# Tuning a minibinder against a heavy-metal-associated domain

The target is a heavy-metal-associated domain-containing protein from Eubacteriales.

Target sequence: MRVFMSKQYLLEGLCCEKCAAKIEKGINQLGGVQKAAVDPETTILSIDFKPDATADSLFEEIKKIVETNDPDVVIKNGVA

Starting binder sequence: PVDEAERIVRDLEANPGGDDLMARRNVRMLMDIVARAKKEGKYSADEMRRLMDNLASGQRILAARPAAAS

Computed backbone of the complex, before any changes:
């Protein structure tokens, strides 16, 4: 499988590894996502997108998955 | 718990070039404080918001470090 683009997001407010795993799993199930991982220490969400998808086109669905699994988390586009 | 979270963030802010293991440990401490506060459910909305703000600040500081963003 070929990765076209990778993006990193900061999951501000994420405080539990169980919540991180749920977010990771939910995003991995999205169409257009090749692979998603949440680093439990940095809370950085890294997503490898498939060639026919873009980060912008999926962002609202990614945000919805994050908020559904932990309403206190705020997803920030980009890592400072 | 808010005082402890604020102290941890000050430590992170004071040591931007500090030990990466220490920075990761500090953010884990923030995460543990917030997770415990949520589980106990005995803190006011204002206290929880202040805890969440401190966690977010620590996470931003850690993510801005080159080694943490690897």
């Amino acid at each position: 499988m070929r990765v076209f683009m990778s993006k990193q997001y900061l999951l501000e407010g994420l405080c539990c590894e169980k919540c991180a795993a749920k977010i990771e799993k939910g995003i991995n199930q999205l169409g257009g996502v090749q692979k998603a991982a949440v680093d439990p220490e940095t809370t950085i969400l890294s997503i490898d997108f498939k060639p026919d998808a873009t980060a912008d086109s999926l962002f609202e669905e990614i945000k919805k998955i994050v908020e559904t699994n932990d309403p206190d988390v705020v997803i920030k586009n980009g890592v400072a | 718990p808010v005082d402890e979270a604020e102290r941890i963030v000050r430590d992170l802010e004071a040591n931007p070039g500090g030990d990466d293991l220490m920075a990761r440990r500090n953010v884990r401490m923030l995460m543990d404080i917030v997770a415990r506060a949520k589980k106990e459910g005995k803190y006011s909305a204002d206290e929880m918001r202040r805890l969440m703000d401190n966690l977010a600040s620590g996470q931003r500081i850690l993510a801005a470090r080159p080694a943490a963003a690897s």

All structures and binding effects described here are computed predictions, not laboratory measurements.

## Arg24Lys and Gln59Glu

What do a lysine in the binder's helix 2 and a glutamate in helix 3 do? Predicted affinity decreases. Lys24 keeps the salt bridge to target Glu41 but loses arginine's packing. Glu59 still hydrogen-bonds to the backbone of target Gly13 and Leu14, though its negative charge may sit poorly beside target Glu12.

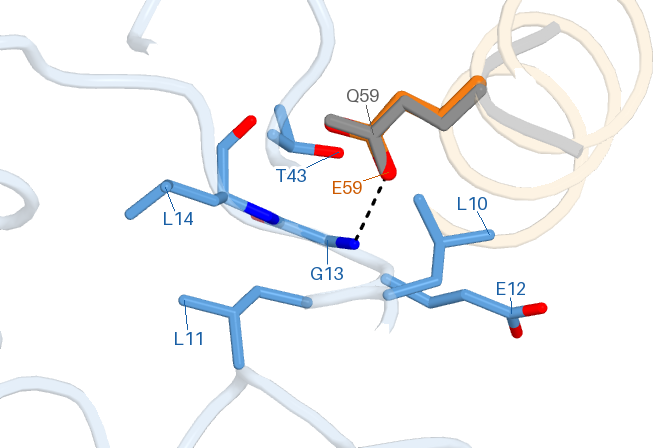
Gln59Glu (old side chain gray, new one orange), with target residues including Glu12, Gly13 and Leu14 in blue. In every panel, a dashed line is a polar contact in that particular model; some don't hold up in repeat predictions, and the text doesn't count them.

## Val34Ile and Ala56Lys

How does enlarging a side chain on each of these helices work out? The mutant is inferior by the score. Ile34 only grazes target Cys15, which valine packed against, while Lys56 reaches target Gly13 as well as Glu12. Binder Ala35 and Lys38 also lose packing, so the added bulk may disturb the fit.

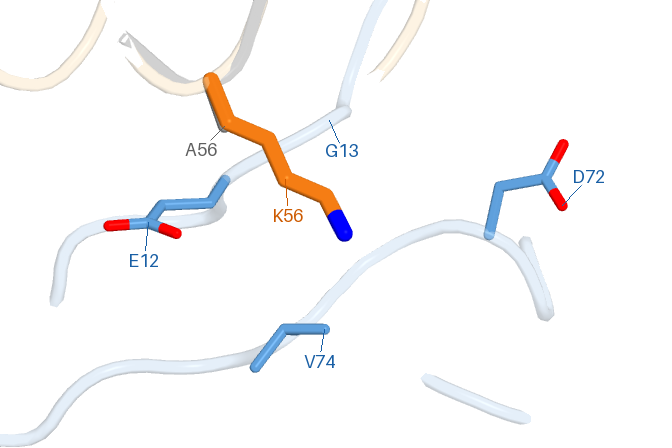
Ala56Lys beside target Glu12, Gly13 and Asp72.

## Gln59Ile and Ala68Gln

What if helix 3 takes an isoleucine and a new glutamine? Predicted affinity decreases sharply, and no reliable complex emerges. Isoleucine cannot make Gln59's side-chain hydrogen bonds to the target backbone. That seems the likelier cause, since Ala68 only brushed target Ile44.

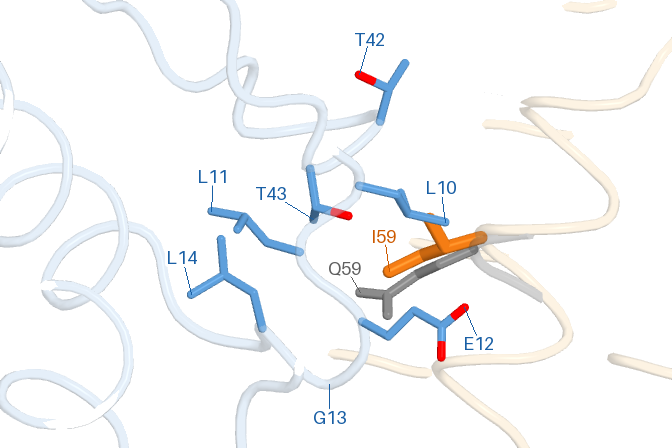
Gln59Ile, overlaid on the parent's pose, near target Gly13, Leu14 and Thr43.

## Gln59Ala and Ala68Ser

And with small residues at the same positions? The calculation strongly disfavors them, again leaving the binder's placement uncertain. Alanine is unlikely to crowd anything, which points to the missing glutamine amide, although Ala68Ser is not tested separately.

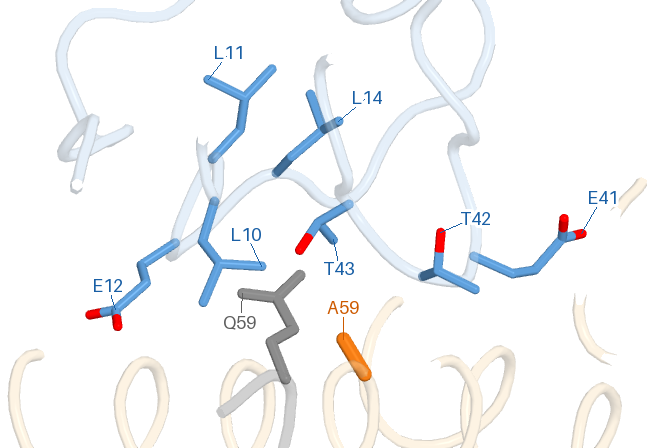
Gln59Ala near target Glu12, Leu14 and Thr43.

## Arg28Lys and Met52Phe

What comes of a lysine in helix 2 and an aromatic ring in helix 3? Predicted affinity increases, and this mutant becomes the parent sequence. Phe52 lies against target Gly13 and Asp72, as methionine did, and a rigid ring may better cover the backbone that glycine leaves exposed.

Binder Gln59 also gains a hydrogen bond to target Thr43. The pair comes out ahead even though Lys28 gives up the salt bridge to target Glu41 and binder Lys38 loses packing.

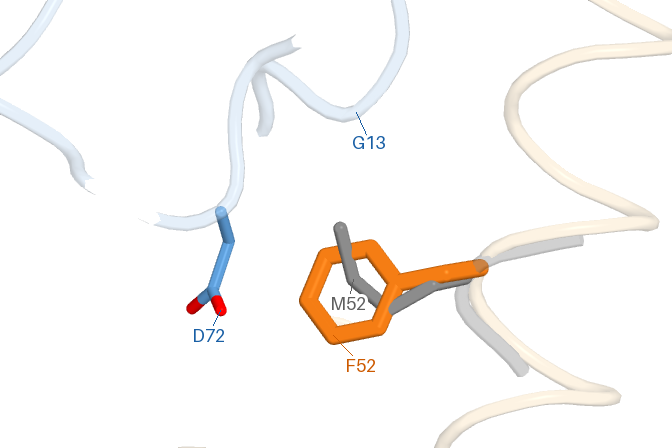
Met52Phe beside target Gly13 and Asp72.

## Gln59Val and Ala63Phe

How does a more hydrophobic helix 3 fare? It is far inferior by the score, and the binder docks differently. Val59 meets target Ser46, with glutamine's hydrogen bonds gone. Position 63 leaves target Leu10 and Ile44 for Lys35, Ser46 and Asp48. Losing the amide, adding the ring or both could drive the move.

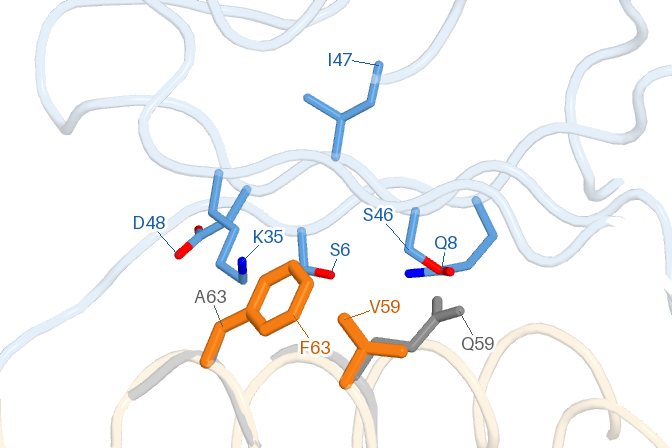
Ala63Phe and Gln59Val near target Lys35, Ser46 and Asp48, with the old binder overlaid on the new pose.

## Arg36Lys and Tyr43Glu

Do these substitutions in helix 2 and the following loop matter? Predicted affinity is essentially unchanged, so the parent sequence stays. Neither position holds a steady contact with the target before or after.

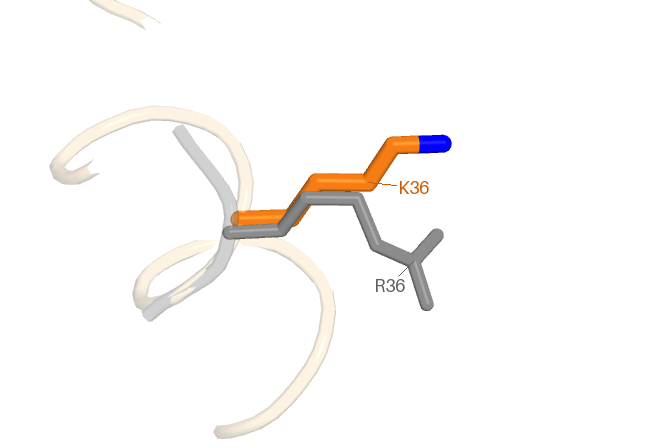
Arg36Lys, with no target residue close enough to draw.

## Pro16Ala and Pro66Leu

What happens when a loop and helix 3 each give up a proline? The calculation favors the mutant, and both substitutions carry forward. Leu66 packs against target Thr42, a contact proline lacked, while binder Ala63 slips off target Ile44. Position 16 stays out of the interface. The new packing and leucine's better fit in a helix may both help, though Ala16 could contribute too.

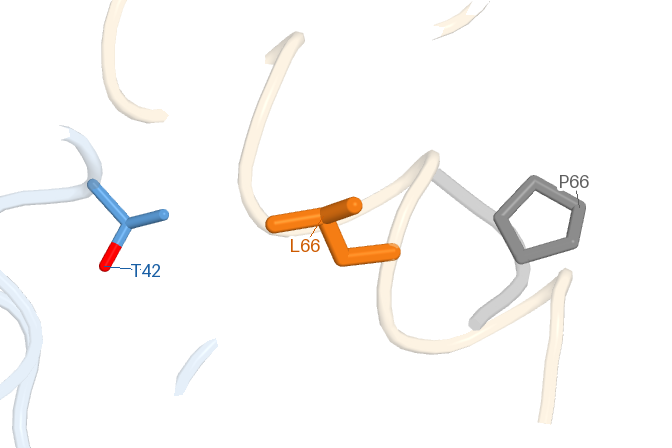
Pro66Leu beside target Thr42.

## Lys38Phe and Ala56Arg

What if helix 2 loses a positive charge and helix 3 gains one? This is expected to reduce affinity greatly, and no dependable pose is found. Lys38 formed salt bridges with target Asp70 and Asp72, which phenylalanine cannot replace. Arginine may also be too large where Ala56 rested against target Glu12.

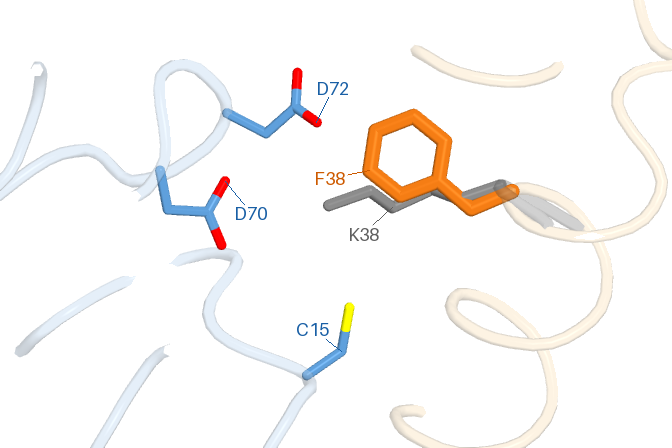
Lys38Phe, overlaid on the parent's pose, near target Cys15, Asp70 and Asp72.

## Phe52His and Arg60Asn

How do histidine and asparagine serve in helix 3? The mutant is inferior by the score. His52 trades packing against target Gly13 and Asp72 for a hydrogen bond to the Asp72 backbone. Asn60 still touches target Leu10, but a hydrogen bond replaces the salt bridge to target Glu12. The new bonds apparently do not repay the lost packing and charge pairing.

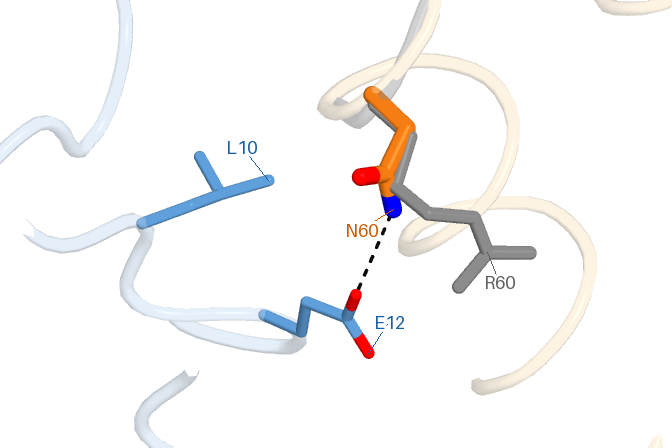
Arg60Asn beside target Leu10 and Glu12.

## Ala56Lys and Gln59Lys

What does a pair of lysines in helix 3 do? Predicted affinity decreases steeply. Lys56 gains a salt bridge to target Glu12, but Lys59 bonds to the backbone of target Leu14 and Pro40, abandoning glutamine's bonds to Gly13 and Thr43. Binder Met31, Leu55 and Arg60 also lose packing partners. Fresh contacts elsewhere do not seem to offset this rearrangement.

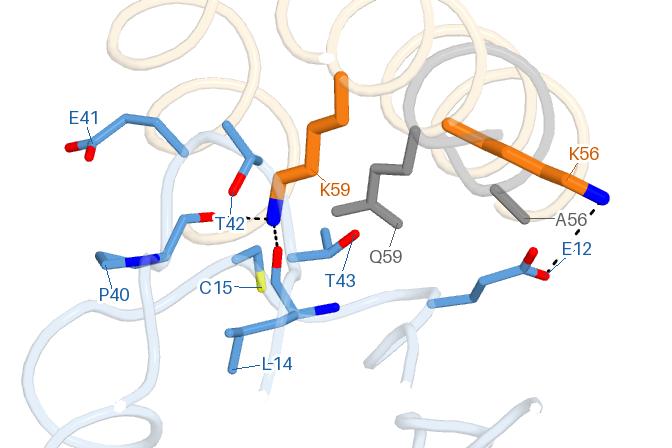
Gln59Lys and Ala56Lys near target Glu12, Leu14, Pro40 and Thr43.

## Phe52Gln and Leu55Asn

Can amides stand in for hydrophobic residues on helix 3? The calculation strongly disfavors the exchange. Gln52 hardly reaches target Asp72, and neither position still packs against target Gly13. Asn55 gains a hydrogen bond to the backbone of target Leu14, but binder Gln59 loses its bond to target Thr43. This patch appears to prefer a nonpolar cover.

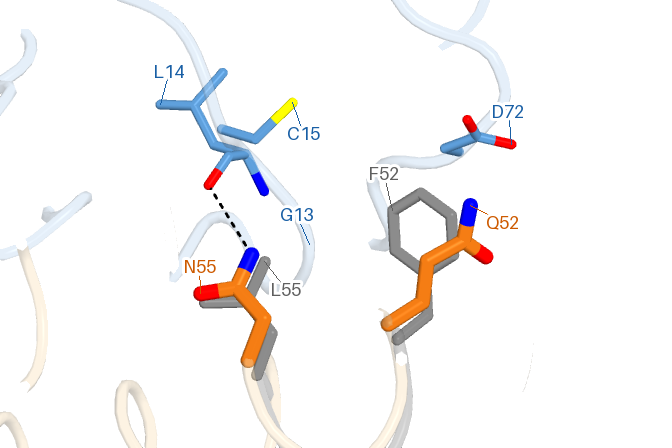
Leu55Asn and Phe52Gln near target Gly13, Leu14 and Asp72.

## Met31Lys and Ala63Leu

What follows from a charge in helix 2 and extra bulk in helix 3? The mutant is far inferior by the score and cannot be placed confidently. Met31 nestled against target Cys15 and Thr43, where burying a charge is probably costly. Leucine might also crowd target Leu10, which Ala63 touched.

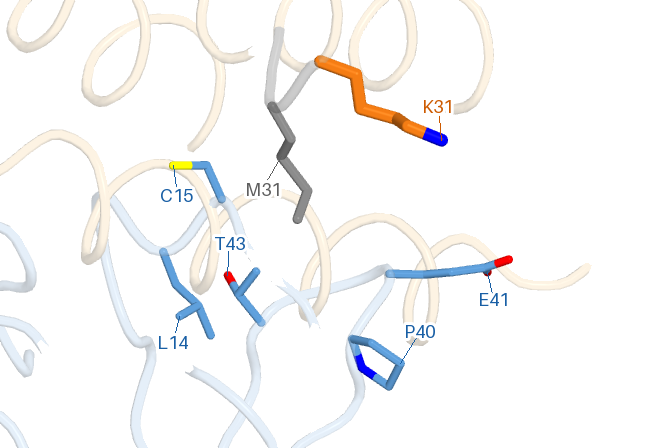
Met31Lys, overlaid on the parent's pose, near target Cys15 and Thr43.

## Asp20Glu and Arg65Ile

How about a longer acid in helix 2 and an isoleucine in helix 3? Together they are expected to enhance affinity, and both join the parent sequence. Neither position steadily touches the target before or after, so the contacts do not explain the gain.

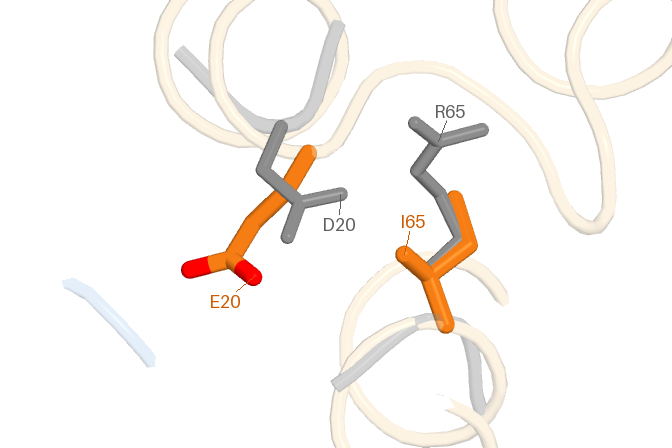
Asp20Glu and Arg65Ile, with no target residue close enough to draw.

## Ala35Ser and Gln59Asn

What do an added hydroxyl in helix 2 and a shorter amide in helix 3 change? Predicted affinity decreases greatly, with no trustworthy pose. Asparagine may be too short to bond to target Gly13, Leu14 and Thr43 as glutamine did. Serine also adds polarity where Ala35 met target Cys15.

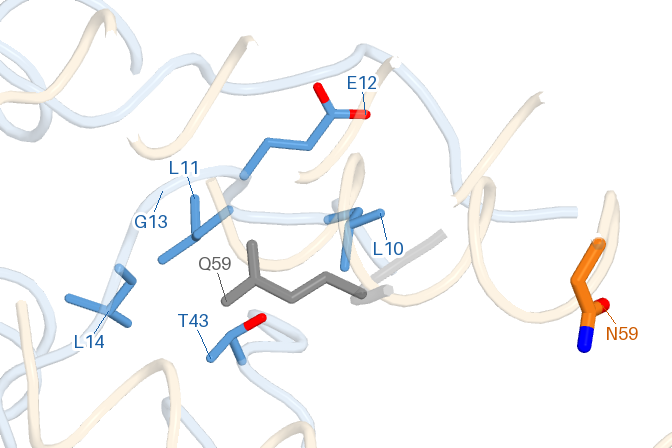
Gln59Asn, overlaid on the parent's pose, near target Gly13, Leu14 and Thr43.

## Met31Trp and Arg60Lys

How does tryptophan in helix 2 combine with lysine in helix 3? The pair is heavily disfavored by the calculation, and the docking is uncertain. Tryptophan may not fit where flexible methionine lay against target Cys15 and Thr43. Lysine keeps Arg60's charge but may not reproduce its packing against target Leu10 and Glu12.

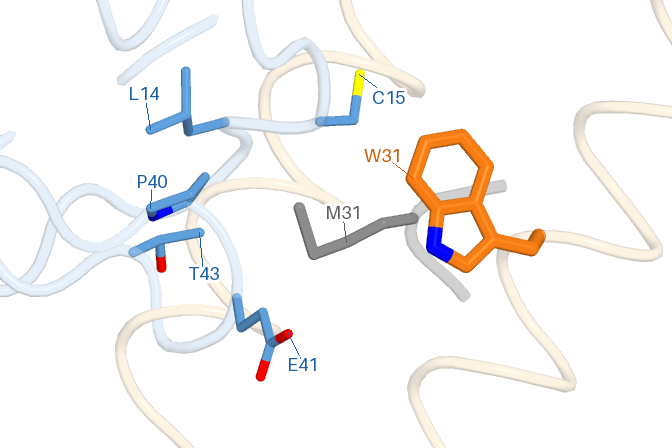
Met31Trp, overlaid on the parent's pose, near target Cys15, Pro40 and Thr43.

## Leu55His and Gln59Leu

What if polar and nonpolar character trade places on helix 3? The swap is expected to reduce affinity severely, and no convincing complex results. Leu59 cannot supply glutamine's hydrogen bonds, while histidine brings a polar ring to where Leu55 covered target Gly13. Either could be responsible.

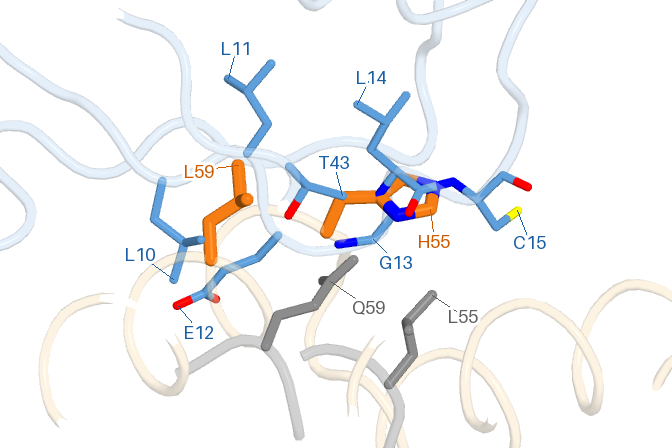
Gln59Leu and Leu55His, overlaid on the parent's pose, near target Gly13, Leu14 and Thr43.

## Met31Lys and Gln59Lys

How do these lysines on helices 2 and 3 behave together? The mutant is far inferior by the score, and its pose is unresolved. Met31 and Gln59 both packed against target Thr43, so the substitutions probably bring like charges close together while disrupting the packing and hydrogen bonds there.

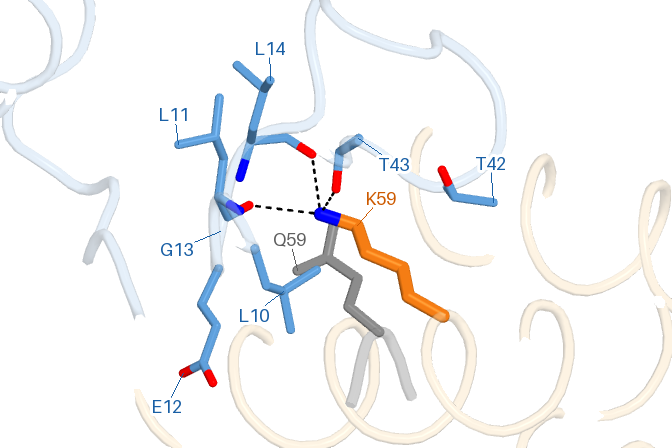
Gln59Lys near target Gly13, Leu14 and Thr43.

## What this target wants from a binder

The best design carries Pro16Ala, Asp20Glu, Arg28Lys, Met52Phe, Arg65Ile and Pro66Leu. It is far superior to the start by the score, and its interface is confidently predicted. The substitutions arrive in pairs, so none earns the credit alone.

Final binder sequence: PVDEAERIVRDLEANAGGDELMARRNVKMLMDIVARAKKEGKYSADEMRRLFDNLASGQRILAAILAAAS

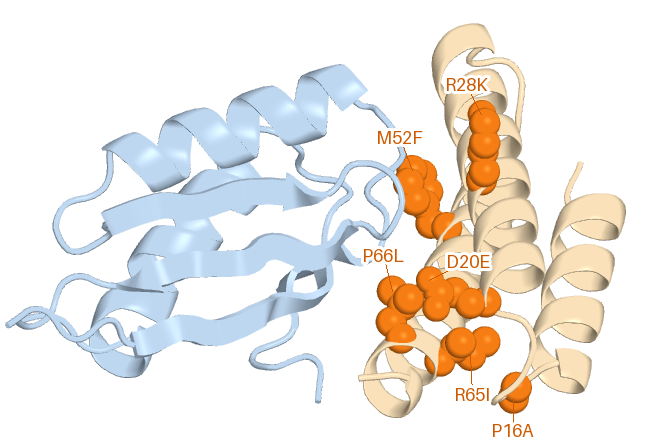
The final complex, with the target pale blue, the binder pale orange and side chains that differ from the start as orange spheres.

Above all, the predictions favor glutamine at binder position 59, hydrogen-bonded to target Thr43 and the backbone of Gly13 and Leu14. Every mutant that replaces it has lower predicted affinity. The one with similarly shaped glutamate loses least, suggesting that both reach and hydrogen bonding matter.

Around it, the predictions favor nonpolar packing: binder Met31, Val34 and Ala35 on target Cys15, binder Phe52 and Leu55 over target Gly13, and binder Leu62 and Leu66 on target Thr42. Small alanines appear to suit binder positions 56 and 63. Positive side chains at binder Arg24, Lys38 and Arg60 complement the target's Glu41, its Asp70 and Asp72, and its Glu12, respectively.

The calculations disfavor mutants with charge or bulk at binder position 31, polar residues at 52 and 55, larger residues at 56 or 63, or a ring in place of Lys38. In these models, a new salt bridge or hydrogen bond does not make up for disturbing Gln59 and the packing around it.